The starting design was a 71-residue minibinder whose two helices lay against a DNA-directed RNA polymerase sigma factor. All structures and binding effects described here were predicted by computation, and none was measured at the bench.

Target sequence: MERLNEVYLIRRVKEEQDMEALHELVERYRPLINGAKLNFFIRNFDNDDWEQEALIMCYQSCCTYDEKRANSFGAYYRTKFYNHLRSLLRYELAQKRTSFTKAISYDNVVHKNLIKEEVEEMQITPRKEMYQKFINKLSEKEVIALKIFLGELTIEEASKKTNYSRYQLLQAKARCKAKMRKELF

Starting binder: MSKSERVKETKEKLLALVEEHHNKVNEIWKEYMESDPDSPKEFKKFERKVGKALKVFLKKFRQIVKDFDFS

In silico complex, binder last:
């Protein structure tokens, strides 16, 4: 099957509202979306919410992207997506602070304790436990595969430096990726 | 060190890094909430500080993985 080039996919989305092309673009930029999940906590955002925002922002990026600009589509999409996430975070924080202010003025011992717990839930990096689970589940092969994923080692180099075959290393990379999806996304 | 011990050491370094990053971002968050959180200037400052903290975290994460000795 012939791979479609990025320019064609962008035009399909912009001009034809081609949802298959949109999903393909989002999948090509999955590392960007996963990177955002590592840095932003938006309360009550599950994986479906993240997917929806990624699709919406990709669609809007296709509609507004100008190929005559110096920026690549990937750089453009990253900027729009991150700016959107920052706006959502700012809106959520403003709404929560208003709620906490109202709750404090309502005042009692039980209410103060509930406010204290909610403030702790609004911490910007709430996925510590998920990163801990991911790291704790890694095998030796998967740590080596992580070096390959990060570009610090090629599969060929790893195969030469270990007793692991290329097949074993590819399987370890796939298992590492699956663990990332389960624990982080 | 055995291979198992080297893997355990690398995991411990990554776990410590996650804890360090978590604490750093929480400090930045508390500074923002204790300032004027309705100020657009203070929010931009918060975003910039989190972005810097992330760059440090990712650089250290990559270095720990790079330093893993599997031979």

Along the binder's first helix, Lys11, Leu14 and Leu15 gathered around target Ile135, while Glu19 formed a salt bridge with target Lys128. On the second helix, Phe61 and Val65 covered target Leu146 and Leu150, and in the tail, Phe68 and Phe70 lay against target Lys147. The early part of the second helix made only scattered contacts. Each mutant was compared with the baseline, the best design up to that point.

## Mutant 1: positions 29 and 54

The swaps p.Trp29Leu/p.Leu54Phe left the design about as likely to bind, by the model. In the first helix, Trp29 had grazed target Leu93, whereas leucine rested on target Ile124. In the second, position 54 traded target Asn39 for Leu38. Either both swaps mattered little or their effects cancelled, and the starting design remained the baseline.

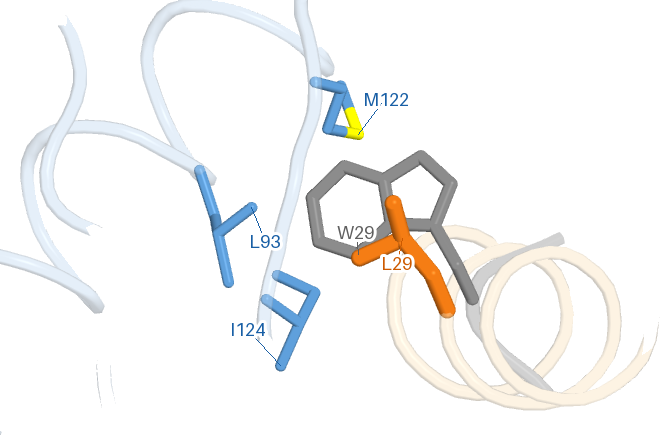
The p.Trp29Leu swap, with the old side chain in gray, the new one in orange, and target Leu93, Met122 and Ile124 in blue. In every panel, a dashed line is a polar contact in that particular model; a bond that most other predictions lack is treated as absent in the text.

## Mutant 2: positions 47 and 54

With p.Glu47Met/p.Leu54Phe, the model judged binding more likely. Glu47, in the second helix, had lacked a stable partner, but methionine reached target Phe40, Tyr82 and Leu85, a largely nonpolar patch suited to a flexible, uncharged side chain. Binder Phe54 touched target Leu38 and Asn39, and binder Asp38 gained a backbone hydrogen bond to target Arg86 and a salt bridge with Arg90. Methionine plausibly drove the gain, although it was never tested alone. Both swaps were carried forward.

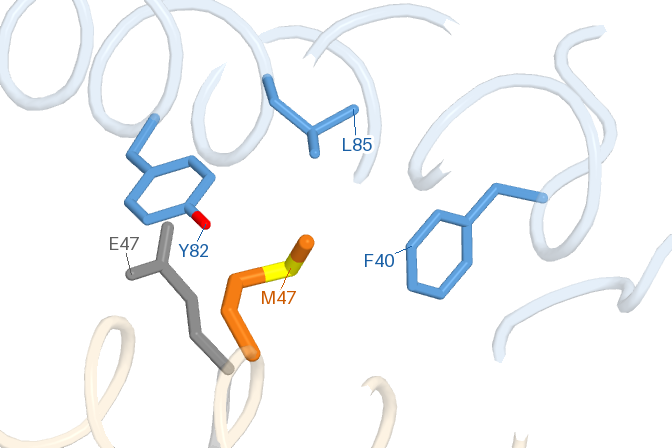
The p.Glu47Met swap beside target Phe40, Tyr82 and Leu85, with the old binder laid onto the new pose.

## Mutant 3: positions 14 and 66

The p.Leu14Phe/p.Lys66His mutant was less likely to bind, by the model, and was set aside. Phe14 kept the first helix's contact with target Ile135 and added Leu138. His66, ending the second helix, retained a backbone hydrogen bond to target Lys147 and added a hydrogen bond to Glu152. These local gains did not explain the decline, which may have reflected distant losses: binder Phe43 left target Leu85 and Leu89, and binder Asp38 lost its hydrogen bond to target Arg86.

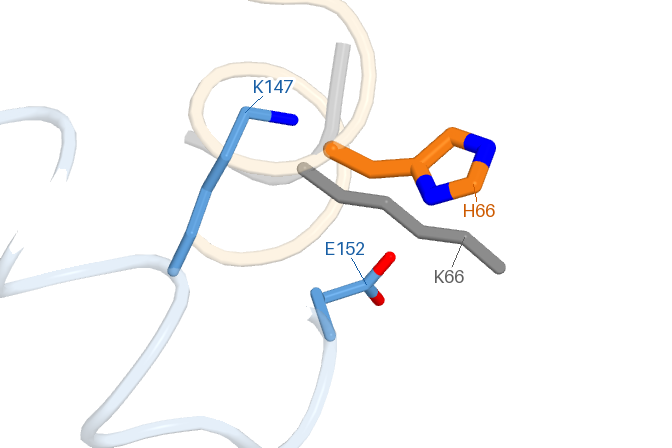
The p.Lys66His swap beside target Lys147 and Glu152.

## Mutant 4: positions 57 and 68

Predicted binding became far less likely after p.Phe57Leu/p.Phe68Trp, so neither swap was kept. Phe57, in the second helix, had leaned on target Tyr131, while Phe68 had touched target Val143 and hydrogen-bonded through its backbone to Lys147. The mutant could not be placed reliably. Lost aromatic packing or crowding by tryptophan could have been responsible.

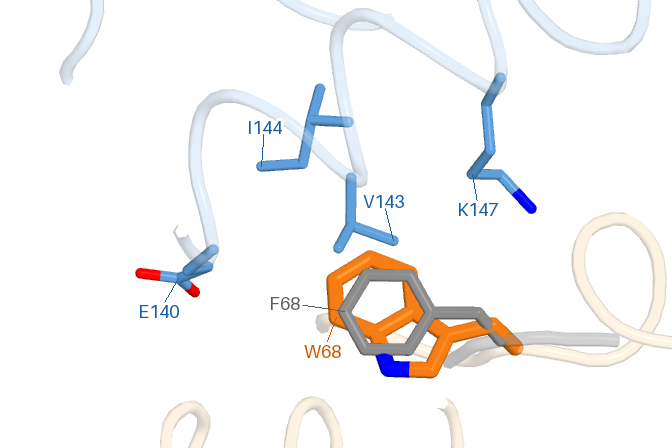
The p.Phe68Trp swap laid onto the earlier pose, near target Glu140, Val143, Ile144 and Lys147.

## Mutant 5: positions 11 and 22

The model rated p.Lys11Tyr/p.His22Gln far less likely to bind, and the baseline stood. Lys11 had lain along target Ile135 and Leu138 and hydrogen-bonded to the backbone of Asn136 and Leu138. Binder His22 had met target Pro126 and Lys128. No dependable pose emerged. A rigid tyrosine probably could not reproduce lysine's flexible stem and charged tip, though the swap at position 22 may have contributed.

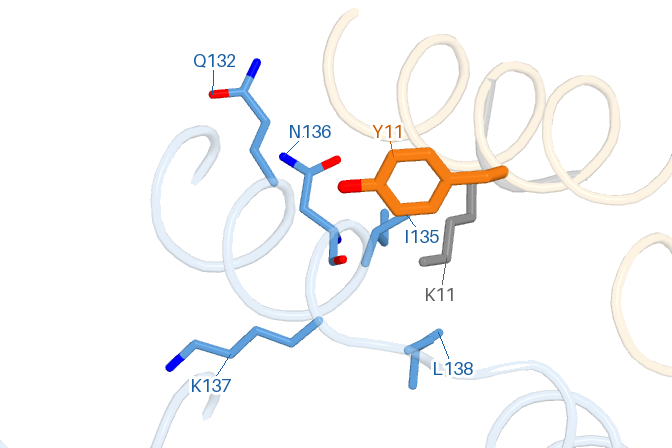
The p.Lys11Tyr swap laid onto the earlier pose, near target Ile135, Asn136 and Leu138.

## Mutant 6: position 14

On its own, p.Leu14Ala made the design far less likely to bind in the model, and it was dropped. Leucine had pressed against target Ile135, and with alanine the binder's placement became uncertain. A methyl group was presumably too short to sustain this hydrophobic contact or the packing around it.

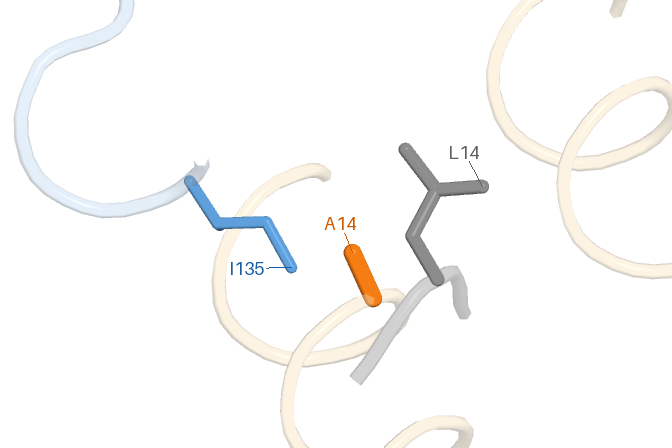
The p.Leu14Ala swap beside target Ile135.

## Mutant 7: position 43

The p.Phe43Tyr swap lowered the modelled likelihood of binding and was not retained. Phe43, early in the second helix, had nestled among target Tyr82, Leu85, Arg86 and Leu89. Tyrosine held no lasting contact, and the binder shifted, separating its Val25 and Trp29 from target Pro126 and Ile124. The added hydroxyl may have been costly to bury.

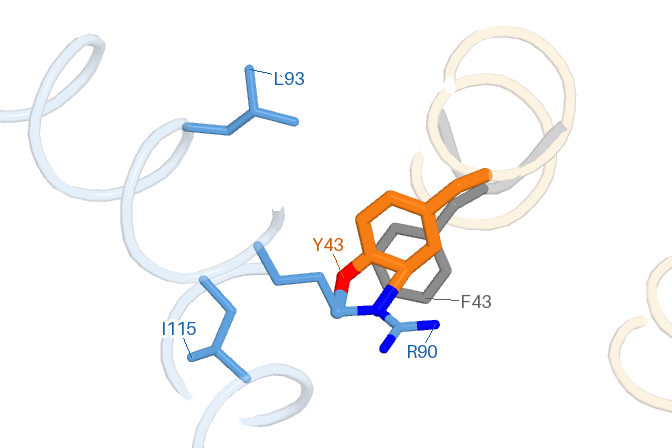
The p.Phe43Tyr swap near target Arg90, Leu93 and Ile115, with the old binder laid onto the new pose.

## Mutant 8: positions 38 and 62

A design carrying p.Asp38Asn/p.Arg62Lys was less likely to bind, by the model. In the loop between the helices, Asp38 had formed salt bridges with target Arg86 and Arg90, which neutral asparagine only brushed. Binder Lys62 preserved arginine's salt bridge with target Glu152 but lost its hydrogen bond to the backbone of target Leu150. Each conservative swap thus removed a polar interaction, and either could have mattered. Neither was kept.

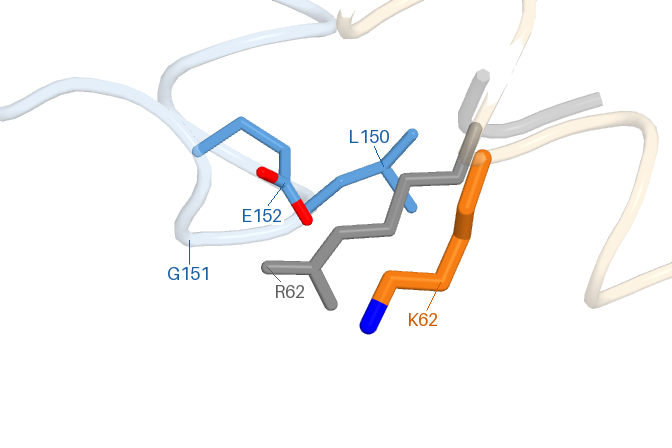
The p.Arg62Lys swap beside target Leu150, Gly151 and Glu152.

## Mutant 9: positions 26 and 39

By the model, p.Asn26Asp/p.Ser39Ala made binding less likely, leaving the baseline unchanged. Asn26, in the first helix, had contacted target Gln123 and Pro126, and Ser39, in the loop, had skimmed target Arg86. Neither replacement found a steady partner, and the pose moved. A charge at position 26 may have suited that uncharged patch poorly, but its effect was not isolated.

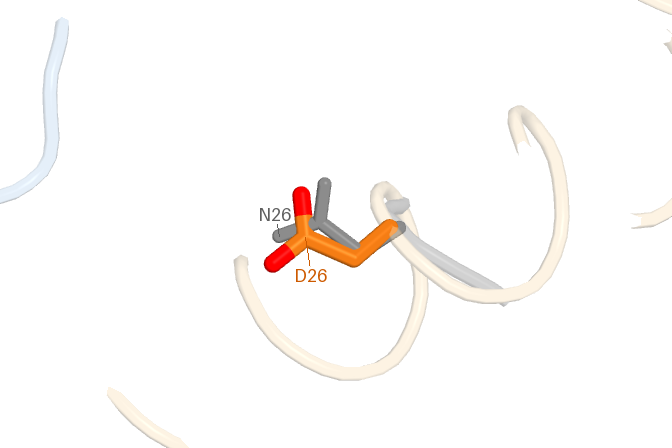
The p.Asn26Asp swap, with the old binder laid onto the new pose and no target residue close enough to draw.

## Mutant 10: positions 43 and 57

The pair p.Phe43Ile/p.Phe57Ile was far less likely to bind in the prediction and was discarded. Position 43 lost the patch around target Leu85, position 57 lost target Tyr131, and the binder shifted. Being hydrophobic was apparently not enough, since the shorter, branched isoleucine lacks a ring's reach and flat face.

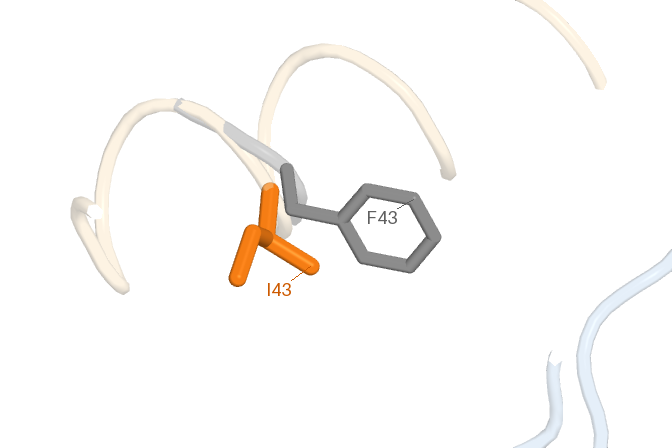
The p.Phe43Ile swap, with the old binder laid onto the new pose and no target residue near enough to show.

## Mutant 11: positions 11 and 43

After p.Lys11Val/p.Phe43Gln, the model found binding far less likely, and the baseline held. No trustworthy pose was obtained. Valine could not supply lysine's hydrogen bonds to the target backbone at Asn136 and Leu138, and glutamine put a polar amide where a ring had met target Leu85 and Leu89. Either change might have caused the decline.

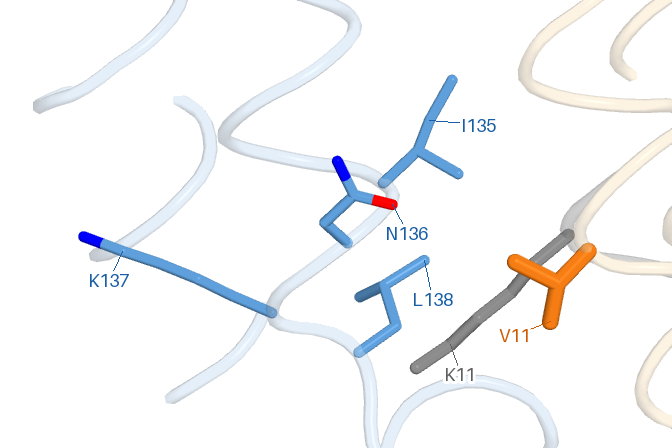
The p.Lys11Val swap laid onto the earlier pose, near target Ile135, Asn136, Lys137 and Leu138.

## Mutant 12: positions 26 and 70

The p.Asn26Met/p.Phe70Val mutant was more likely to bind, by the model, and became the baseline. Position 26 moved from target Gln123 and Pro126 to Ile124, a natural partner for methionine. Binder Val70, though smaller, kept phenylalanine's contacts with target Ile144, Lys147, Leu153, Lys161 and Thr162, and binder Val7 newly reached target Val143. Added nonpolar packing may have helped, but neither swap could be credited separately.

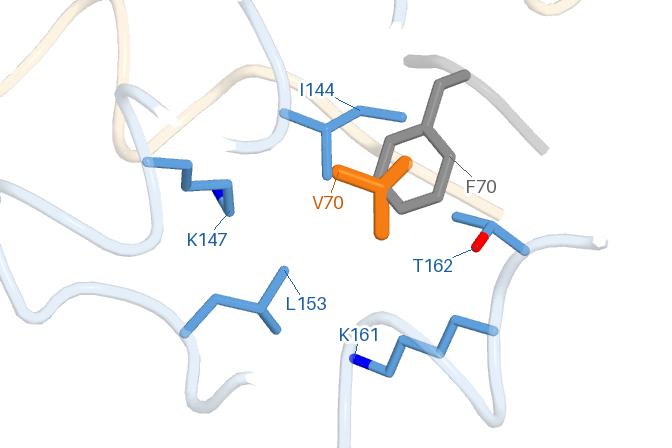
The p.Phe70Val swap among target Ile144, Lys147, Leu153, Lys161 and Thr162.

## Mutant 13: position 68

The modelled likelihood of binding was essentially unchanged by p.Phe68Leu, so Phe68 stayed. Leucine gave up target Val143 and Ile144 but lay against Lys147 and kept the backbone hydrogen bond to it. This tail position appeared not to require an aromatic ring.

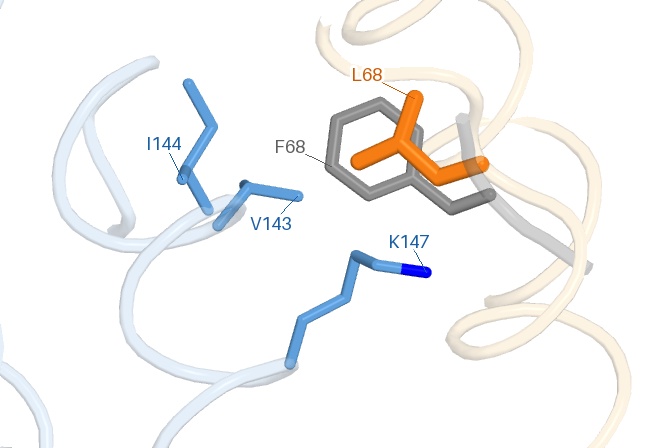
The p.Phe68Leu swap beside target Val143, Ile144 and Lys147.

## Mutant 14: position 65

Introducing p.Val65Glu left the design far less likely to bind, by the model, and valine was retained. Val65 had sat against target Leu146, Lys147 and Leu150, whereas the mutant had no reliable placement. Burying a carboxylate against leucines probably cost more than the nearby lysine could repay.

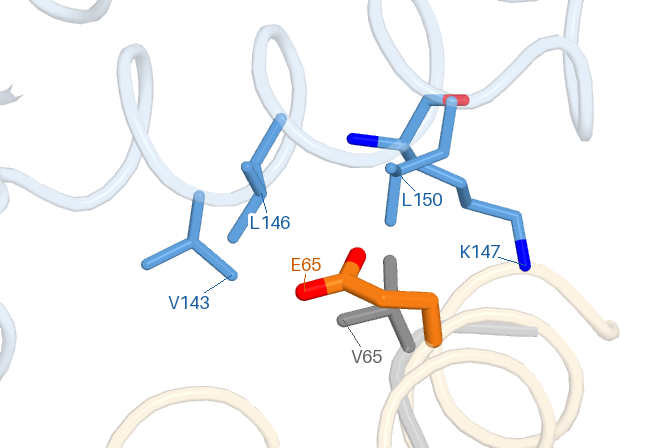
The p.Val65Glu swap laid onto the earlier pose, near target Val143, Leu146, Lys147 and Leu150.

## Mutant 15: position 50

With p.Val50His, the design became far more likely to bind, by the model, and the swap was kept. Val50, midway along the second helix, had touched target Asn39 and Phe40. Histidine instead lay against target Met19 and Glu20 and hydrogen-bonded to the latter, pairing a polar ring with a mixed surface.

The pose shifted as well. Binder His21 gained a hydrogen bond to target Glu20, and binder Trp29 reached target Gln17 and Met122. Binder Asp38 lost its hydrogen bond to target Arg86 and its salt bridge with Arg90, and binder Lys11 lost its hydrogen bond to target Asn136. The benefit therefore probably came from the whole rearrangement as well as from histidine's own contacts.

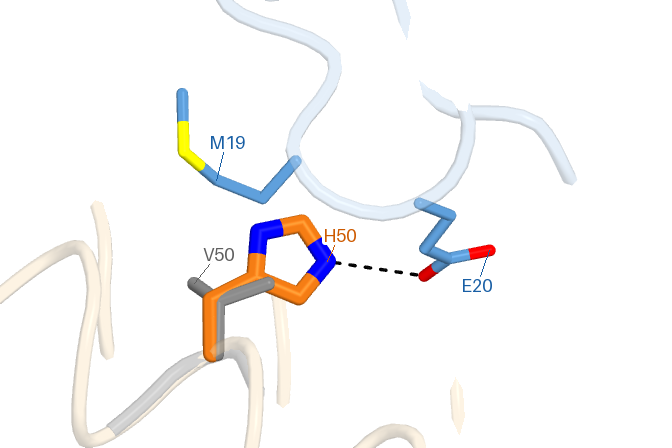
The p.Val50His swap beside target Met19 and Glu20, with the old binder laid onto the new pose.

## The resulting design

The best design overall was mutant 15, which carried p.Asn26Met/p.Glu47Met/p.Val50His/p.Leu54Phe/p.Phe70Val. The model placed it confidently and rated it far more likely to bind than the start.

Final binder: MSKSERVKETKEKLLALVEEHHNKVMEIWKEYMESDPDSPKEFKKFMRKHGKAFKVFLKKFRQIVKDFDVS

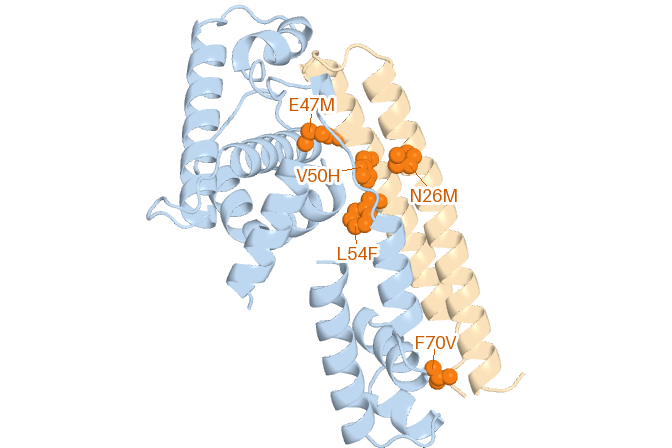
The whole final complex, with the target in pale blue, the binder in pale orange, and side chains that differ from the start as orange spheres.

The predictions favored hydrophobic anchors edged by polar bonds. On the binder's first helix, these were leucine at 14 against target Ile135 and lysine at 11 reaching the target backbone. On the second, they were a nonpolar Val65 beside target Leu146 and Leu150 and, less certainly, Phe57 on target Tyr131 and Arg62 by target Glu152.

The preferred pose also set binder His50 at target Glu20, binder Met26 on target Ile124 and Pro126, and binder Met47 on target Met19, Leu55 and Ile56. Binder Phe43 ended among target Tyr59, Leu114, Ile115 and Met122, though its replacements were tested only before that shift. The tail tolerated smaller nonpolar side chains at 68 and 70. The clearest things to avoid, by the model, were truncating Leu14, adding a hydroxyl to Phe43 and placing a negative charge at position 65.